The target, a sulfotransferase family protein from Pseudomonas, had this sequence: MLSEKNNIIFVHIPKCGGTSVESAIWEDHEKTEENLWMGFLDKYHNKYQTGGLQHLKAIQIRQHIGRSKFDNFFKFSIVRNPFARIVSQFLYMESRPDLRDYIDMNADDSLITYLHKIQKRSHVQWEQQVSFLYDYKGNLLVDKVIQLEQINSLPEILKNNTPISIERIPRTNTNKFKYHYKDYLCTDSISMITDLYFEDFEAFGYSTSP

The starting binder was an antibody Fv with these variable domains: VH: QVQLQESGPGLVAPSQSLSITCTVSGFSLSRFAVNWVRQPPGKGLEWLGMIHGIGITRYNSALKSRLSISKDNSKSQVFLKMNSLHTDDTARYYCARQKSLRSDYWGQGTTVTVSS VL: DIVLTQSPASLSASVGETVTITCRASGNIYNNLAWYQQKQGKSPQLLVYYASRLGDGVPSRFSGSGSGTQYSLKINSLQPDDFGSYYCQHIDNEHQTFGGGTKLEIK

Computed backbone of the complex, before any changes:
């Protein structure tokens, strides 16, 4: 999302807690197409939402608003433990019949079967997090990257770099009583997730030991 | 072509601070982690710490209170600082690139001697 | 923190022999284990990563195996250039440690 008022850009990576961040910074009336909410750029909008609507990549935002404006705004993003993120997306597929159709997913598919199916078709919901933040030359396009697991540092980061003053990020949709992502993991799925997302583990400092 | 080069002071007095620079080329520090490793004369390898692409640092728990790792991505440089030096800190100091769960490229190392 | 117990500490062998070096972890390391060769006066060189994958340009006479807490490096048909020191490493993005090393000497 974009805020002209606060000179900020938030690159919202899927399944990294971005909805809570957006609710803390943007009022409901500010969640508009002009602020890149729901990402309605025609070339990215389709039946399966492969363009990612609110999940525009940093490079796409720069192309849309121009380099001068992009360079002058404070740019940040939230990243997440890749094991936790992919399990979260796997479970989210229950509420997404469009995405299940997109990868030919059955209701009883295991995490392993799901991991095989997402390798056959690209979608922003399961792309590597690095793809949202880096250009093709490996340059980081945002000013600050915060781990979701360290989200309590975000209020101070915003205070130091922007006019925004918030006390904390509300935790919405906590799932701790619903599942623990480690309960879905086995030796084979750990190996597959490590291979599929190894750049995320290294770039963002996440252990490959779940 | 990936390369790493360590540059350090050679000789340092006890209780002083050590500063070593790792200059890299052929890869982006904003994307890859860099490890620091030392080897005392005639002894094995000891991991000191690392800095990740986004600047997260991790340290050997036994040395954490004396270590600081930082970097300047625009200069392609990683910095190691160690405070309160002892003669036991005499070692060859290496930097190495981490990619996909391996340290695949190492510098030649620089020898630091801690002696009065 | 993970502790690696590498054995043997030293090993004598002849050219053409097959040797095995072992590395035991104090807890499950999920195949996050690398092997390095270090010749005297040189930097370490990667041999194996993720327990069993060969590094680029590494001869196929080197092989890694294991899982959980038990890992090994096997060197088939030792060549004169294979003598030196070998280290296992638990490599990760939060904490890392090396085994004590194995010195492989010509018999």
């Amino acid at each position: 999302m974009l805020s002209e008022k606060n000179n900020i850009i938030f690159v919202h990576i899927p399944k990294c807690g971005g909805t809570s961040v957006e609710s803390a910074i943007w009022e409901d009336h500010e969640k508009t197409e002009e602020n890149l909410w729901m990402g309605f750029l025609d070339k990215y909008h389709n039946k399966y939402q492969t363009g990612g609507l609110q999940h525009l990549k940093a490079i796409q935002i720069r192309q849309h608003i121009g380099r001068s404006k992009f360079d002058n705004f404070f740019k940040f993003s939230i990243v997440r433990n890749p094991f936790a993120r992919i399990v979260s997306q796997f479970l989210y597929m229950e509420s997404r019949p469009d995405l299940r159709d997109y990868i030919d997913m059955n209701a009883d598919d295991s995490l392993i079967t799901y991991l095989h199916k997402i390798q056959k078709r690209s979608h922003v919901q399961w792309e590597q997090q690095v793809s949202f933040l880096y250009d093709y030359k490996g340059n980081l396009l945002v000013d600050k990257v915060i781990q979701l697991e360290q989200i309590n540092s975000l209020p101070e980061i915003l205070k130091n770099n922007t006019p925004i003053s918030i006390e904390r990020i509300p935790r919405t949709n906590t799932n701790k009583f619903k599942y623990h992502y480690k309960d879905y993991l086995c030796t084979d799925s750990i190996s597959m997730i490590t291979d599929l997302y190894f750049e995320d583990f290294e770039a963002f400092g996440y252990s490959t030991s779940p | 072509q990936v390369q790493l080069q360590e540059s350090g002071p050679g000789l340092v007095a006890p209780s002083q601070s050590l500063s070593i620079t790792c200059t890299v080329s052929g890869f982006s520090l904003s994307r890859f982690a860099v490890n620091w490793v030392r080897q005392p004369p005639g002894k094995g390898l000891e991991w000191l710490g690392m800095i990740h692409g986004i600047g997260i640092t991790r340290y050997n728990s036994a040395l954490k209170s004396r270590l600081s790792i930082s970097k300047d991505n625009s200069k392609s440089q990683v910095f190691l600082k160690m405070n309160s030096l002892h003669t036991d800190d005499t070692a060859r100091y290496y930097c190495a690139r981490q990619k996909s769960l391996r340290s695949d490229y190492w510098g030649q190392g620089t020898t630091v001697t801690v002696s009065s | 923190d993970i502790v690696l117990t590498q054995s043997p500490a030293s090993l004598s062998a002849s050219v053409g022999e097959t040797v095995t070096i072992t590395c035991r972890a104090s807890g499950n390391i999920y195949n996050n284990l690398a092997w390095y060769q270090q010749k005297q006066g040189k930097s370490p060189q990667l041999l194996v990563y993720y327990a069993s994958r060969l590094g680029d340009g590494v001869p196929s006479r080197f092989s890694g195996s294991g899982s959980g807490t038990q890992y090994s490096l096997k060197i088939n048909s030792l060549q004169p250039d294979d003598f030196g020191s070998y280290y296992c490493q638990h490599i990760d993005n939060e904490h890392q440690t090396f085994g004590g090393g194995t010195k492989l000497e010509i018999k």

The site centred on the target's helical residues from I190 to F204 and the loop from G205 to P210, together with loop residues between Y134 and L140 and the strand residues V145 and Q147. The antibody's heavy chain (HC) reached the Y134 loop, the strand and the region around E202, while its light chain (LC) lay along the terminal loop and nearby helical surface. Below, antibody residues carry HC or LC, unprefixed residues belong to the target, and numbering is sequential along each chain.

All structures and outcomes here reflect how a predictive model saw the interface, and none was measured in a laboratory. Each round made one mutation in the parent, meaning the best design up to that point.

Round 1 changed L to G at HC position 101, in CDR-H3, and predicted affinity rose. The leucine had rested against T208. Glycine gave up that contact, but its backbone formed a hydrogen bond to E202. With no side chain, glycine can adopt conformations that are awkward for other residues, which may have helped the loop face the glutamate. This design became the parent.

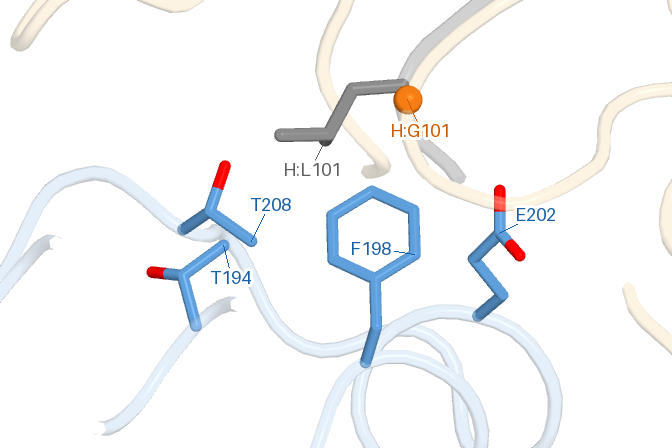
L to G at HC position 101, with the old residue in gray, the new one in orange and target residues T194, F198, E202 and T208 in blue. These views use one predicted model apiece and draw its polar contacts as dashes; the description keeps to bonds found in a majority of the models.

In round 2, S to T at HC position 100 was predicted to be tolerated, with no clear gain. Both residues lay against F198. The serine's backbone hydrogen bond to E202 disappeared, while threonine bonded to the backbone of F198, so one polar contact may have compensated for another. The parent was kept.

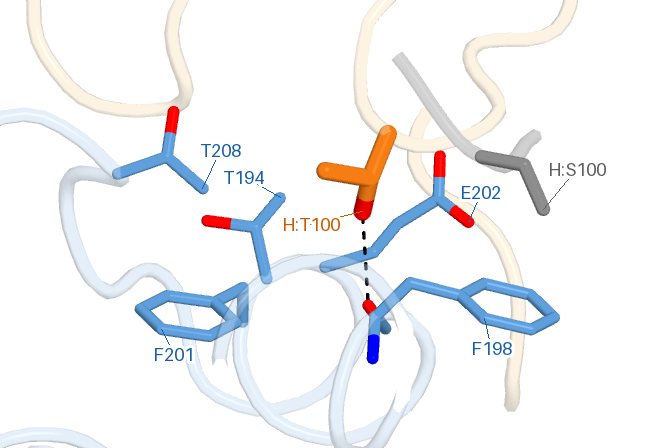
S to T at HC position 100, beside target residues F198, F201 and E202.

Round 3 tried R to K at HC position 31, in CDR-H1, and predicted affinity held steady. Arginine had touched V130 and Y134 and formed a salt bridge with E199. Lysine, also long and positive, preserved the bridge and the Y134 contact, and losing V130 appeared to cost little. The mutation was not carried forward.

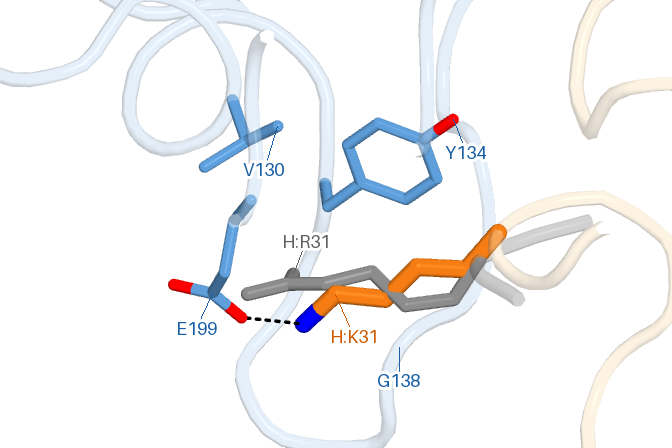
R to K at HC position 31, with target residues V130, Y134 and E199.

Round 4 made R to F at HC position 31, which outperformed the parent in silico. The salt bridge was gone, but the ring fitted against V130, Y134, G138 and E199. An exposed salt bridge often contributes little because water competes for both charges, and covering this partly hydrophobic patch was plausibly worth more. HC F31 joined HC G101 in the new parent.

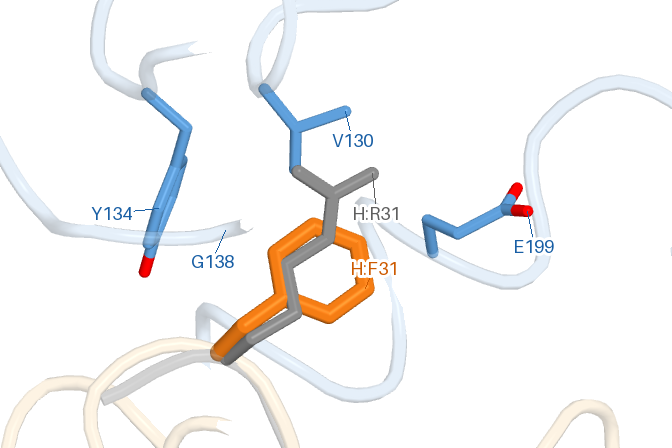
R to F at HC position 31, with target residues V130, Y134, G138 and E199.

For round 5, N to F at LC position 93, the predicted effect was strongly negative. This CDR-L3 asparagine had hydrogen-bonded to the backbones of F201 and Y206 while touching E202 and G205. The variant could not be placed reliably on the target, leaving its contacts unknown. A bulky ring unable to make those bonds was probably a poor match for the spot, and the mutation was dropped.

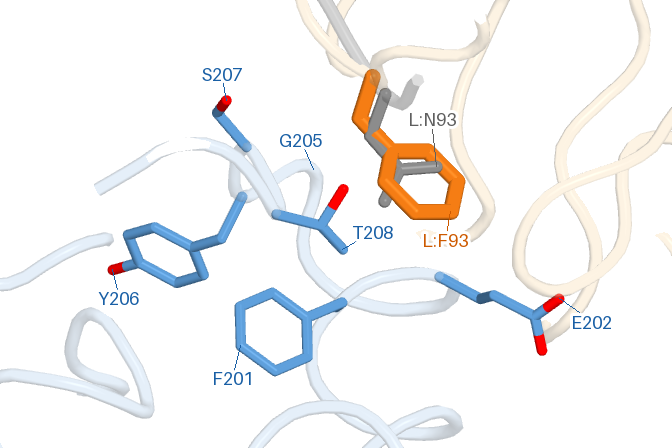
N to F at LC position 93, near target residues F201, E202, G205 and Y206.

Round 6 introduced G to P at HC position 101, and predicted affinity fell. Proline lacks a backbone amide hydrogen, and it lost glycine's bond to E202 without finding a lasting contact of its own. Its neighbours shifted too: HC K99 replaced HC S100 against F198, HC S100 gained a bond to E202, and the bonds from HC Q98 to E202 and HC R58 to G205 vanished. The rigid ring may have reshaped the loop. Glycine stayed.

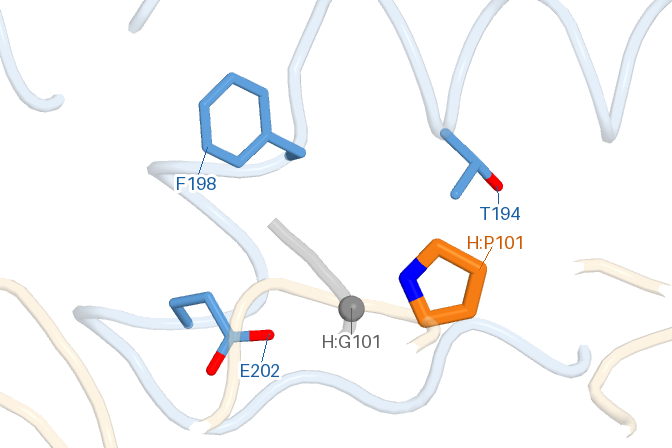
G to P at HC position 101, alongside target residues T194, F198 and E202.

The round 7 mutation, I to R at HC position 54, was predicted to be severely damaging. In the parent, this CDR-H2 isoleucine nestled against V145 and F204, and its backbone bonded to that of A203. No dependable arrangement of the complex emerged with arginine. The likely difficulty was fitting a long, charged side chain onto a hydrophobic patch, and isoleucine was retained.

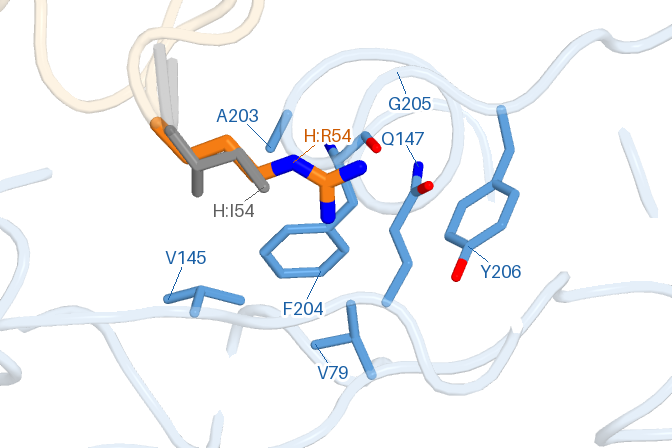
I to R at HC position 54, overlaid on the parent's pose, with target residues V145, A203 and F204.

In round 8, N to E at LC position 32 made predicted affinity fall sharply. The asparagine, in CDR-L1, had hydrogen-bonded to T208. Again the variant's placement was too uncertain for its contacts to be read. Glutamate is longer, negatively charged and unable to donate a side-chain hydrogen bond, and any of these differences could have mattered. The parent was unchanged.

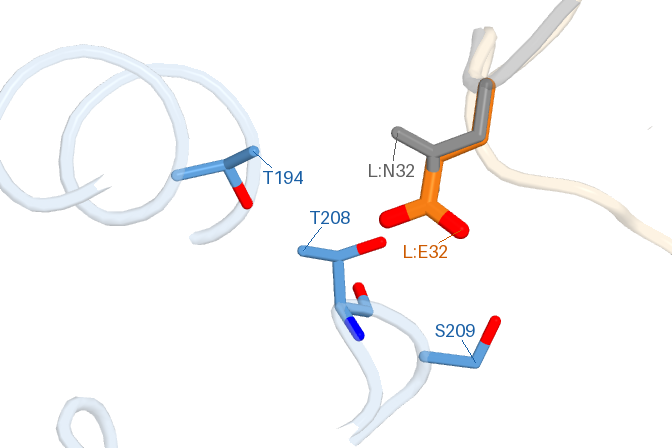
N to E at LC position 32, overlaid on the parent's pose, with target residues T194, T208 and S209.

Round 9 tested S to N at HC position 30, in CDR-H1, and the variant underperformed in silico. Serine had bonded to the backbones of G138 and L140, with a further bond from its own backbone to Y134. Asparagine kept only the Y134 bond and simply leaned on L140. HC S28 and HC F31 also stopped packing against G138, and HC Q98 lost its bond to E202. A looser hold on the target loop seemed the likely cause, and serine remained.

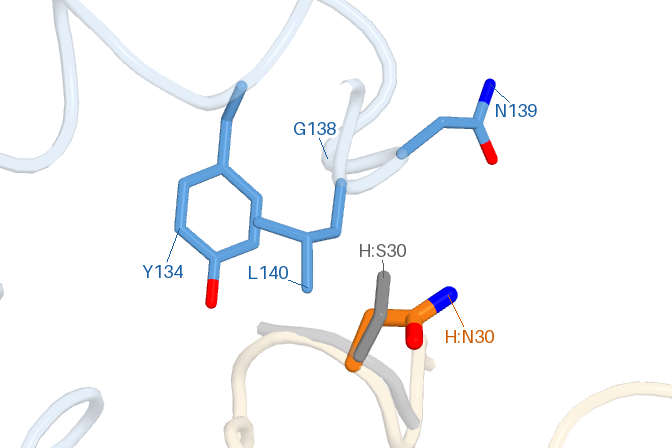
S to N at HC position 30, next to target residues Y134, G138, N139 and L140.

With Y to H at LC position 30, in round 10, the predicted effect was neutral. Histidine met the same residues as tyrosine: I190, S209 and P210. This suggested that a smaller flat ring could cover the surface and that the tyrosine hydroxyl added little. The mutation was not adopted.

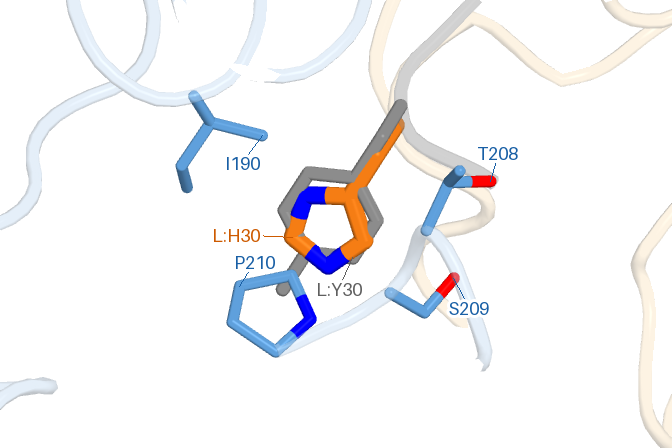
Y to H at LC position 30, with target residues I190, S209 and P210.

Round 11 made N to H at LC position 93, and predicted affinity fell steeply. Histidine touched F201, E202, G205 and Y206 and bonded to E202, but lacked asparagine's bonds to the F201 and Y206 backbones. Elsewhere, HC H52 lost its bond to E202, HC S30 its bond to L140 and HC F31 its contact with G138. Together with round 5, this suggested that even a polar ring could not reproduce the small amide's geometry. The parent stood.

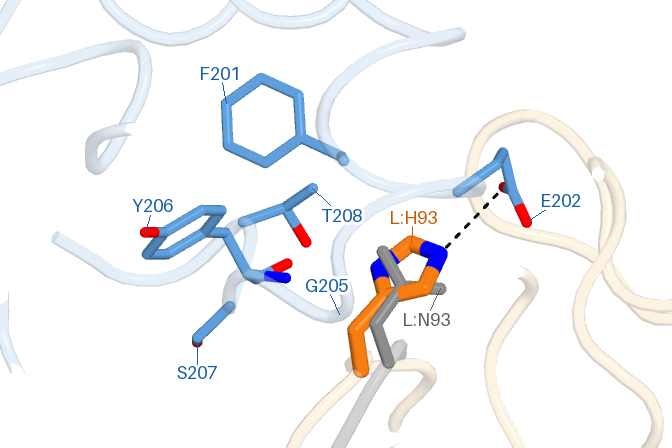
N to H at LC position 93, among target residues F201, E202, G205 and Y206.

In round 12, G to R at HC position 101 left predicted affinity about the same. Arginine kept the backbone bond to E202 and added a hydrogen bond to T194 and a salt bridge with D195. Those gains were perhaps offset as HC Q98 lost its bond to E202, and LC Y50 its S191 bond and F198 contact. Across this position, the backbone bond tracked the outcomes better than size did: glycine and arginine had it, whereas leucine and proline did not. Glycine was kept.

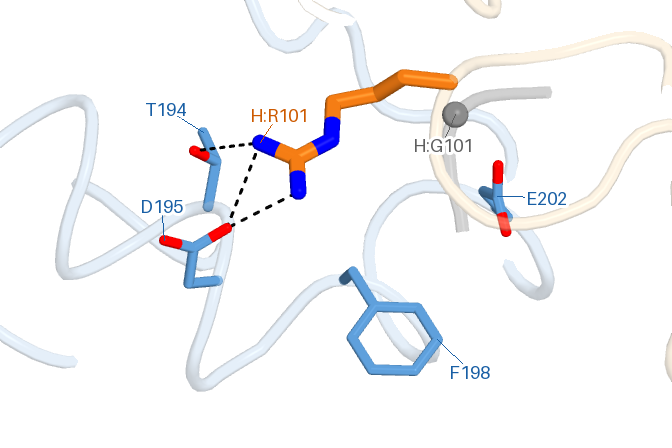
G to R at HC position 101, with target residues T194, D195, F198 and E202.

Round 13 brought S to R at HC position 30, which was predicted to be highly damaging. The backbone bond to Y134 survived, but nothing replaced serine's bonds to G138 and L140. HC S28 no longer packed against G138, and both HC S100 and HC G101 lost their backbone bonds to E202. The large, positive side chain may have disturbed the seating of the heavy chain more widely. It was discarded.

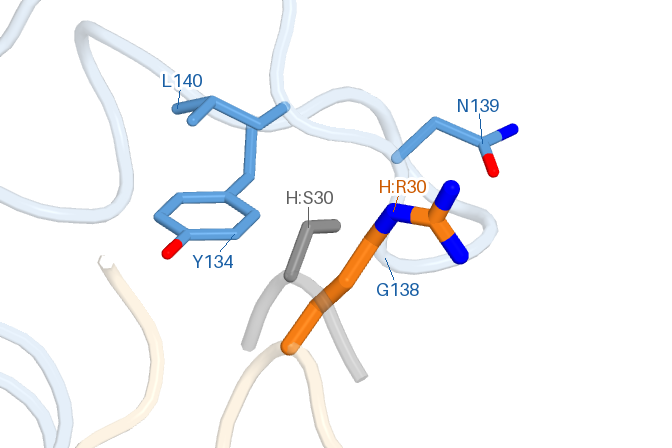
S to R at HC position 30, near target residues Y134, G138, N139 and L140.

The mutation in round 14, Y to A at LC position 50, was predicted to be tolerated. This CDR-L2 tyrosine had bonded to S191 and lain across T194 and F198, whereas alanine made no persistent contact. The contacts did not explain why so much could be removed with so little change. With no gain, the parent kept its tyrosine.

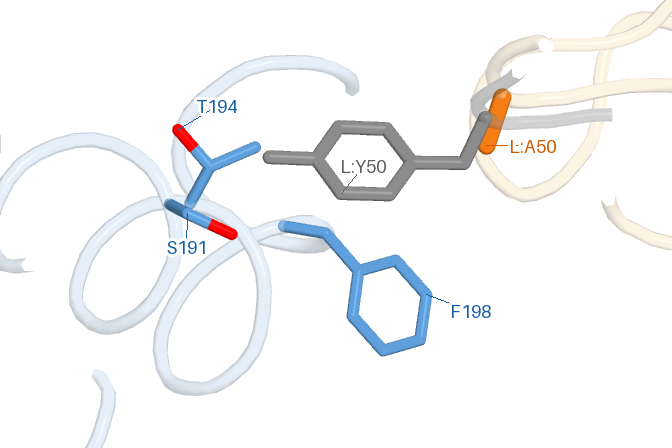
Y to A at LC position 50, beside target residues S191, T194 and F198.

Round 15 changed H to F at HC position 52, in CDR-H2, and the design underperformed by a wide margin in silico. Both rings touched G205, but phenylalanine could not make histidine's hydrogen bond to the E202 backbone. The bond from HC G101 to E202 also disappeared, as did the LC Y50 bond to S191 and contact with F198. A ring nitrogen thus appeared to matter here, and histidine stayed.

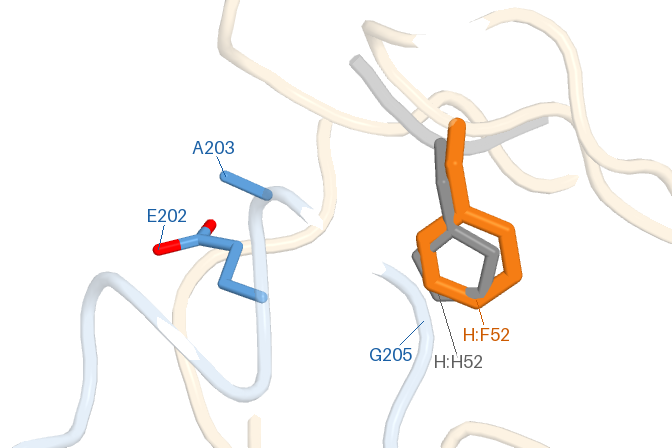
H to F at HC position 52, with target residues E202, A203 and G205.

In round 16, S to D at HC position 30 was predicted to be advantageous. Aspartate gave up serine's bond to G138, but kept those to Y134 and the L140 backbone while settling against N139 and L140. A short carboxylate is well suited to accepting a hydrogen bond from a backbone amide. Since asparagine and arginine had both lost the L140 bond, keeping it while adding packing plausibly explained the gain. The mutation was carried forward.

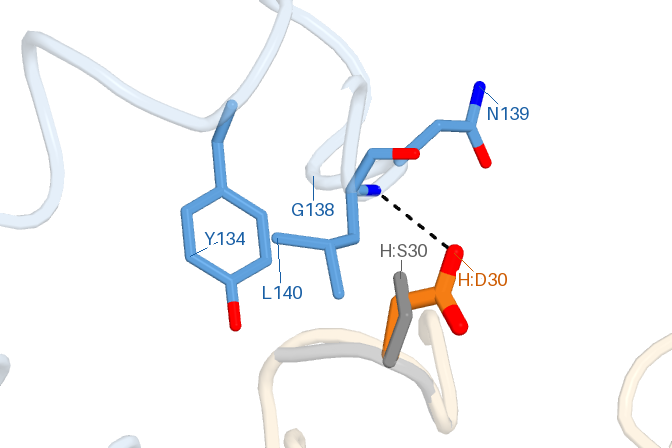
S to D at HC position 30, with target residues Y134, G138, N139 and L140.

The best design overall combined three HC mutations: S to D at position 30, R to F at position 31 and L to G at position 101. It far outperformed the starting antibody in silico, and its interface was predicted with confidence.

Its sequence was: VH: QVQLQESGPGLVAPSQSLSITCTVSGFSLDFFAVNWVRQPPGKGLEWLGMIHGIGITRYNSALKSRLSISKDNSKSQVFLKMNSLHTDDTARYYCARQKSGRSDYWGQGTTVTVSS VL: DIVLTQSPASLSASVGETVTITCRASGNIYNNLAWYQQKQGKSPQLLVYYASRLGDGVPSRFSGSGSGTQYSLKINSLQPDDFGSYYCQHIDNEHQTFGGGTKLEIK

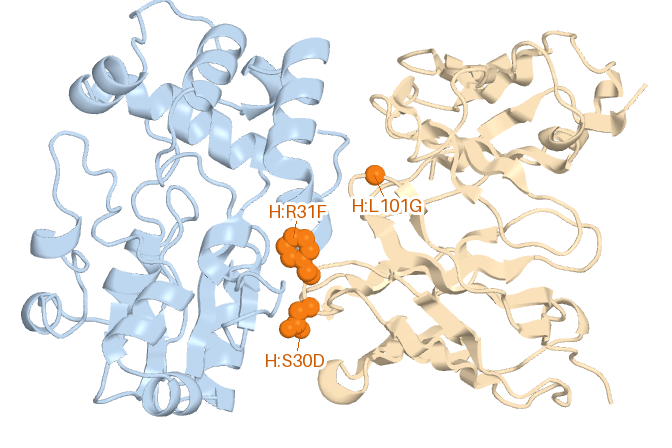
The whole final complex, with the target in pale blue, the antibody in pale orange and the side chains that differ from the start as orange spheres.

Taken together, the predictions favored compact polar side chains wherever the target offered its backbone: aspartate at HC 30 for L140, histidine at HC 52 for E202, and asparagine at LC 93 for F201 and Y206. They also favored a neutral amide at LC 32 beside T208, and a residue at HC 101, such as glycine, that let the backbone bond to E202. Hydrophobic side chains were preferred at HC 31, where an aromatic ring covered V130 and Y134, and at HC 54, where isoleucine met V145 and F204.

There was more latitude at HC 100, LC 30 and LC 50, while contacts such as LC R53 with D195 and LC D92 with S207 and T208 went untested. The changes to avoid, by these predictions, were arginine or asparagine at HC 30, phenylalanine at HC 52, arginine at HC 54, proline at HC 101, glutamate at LC 32 and rings at LC 93.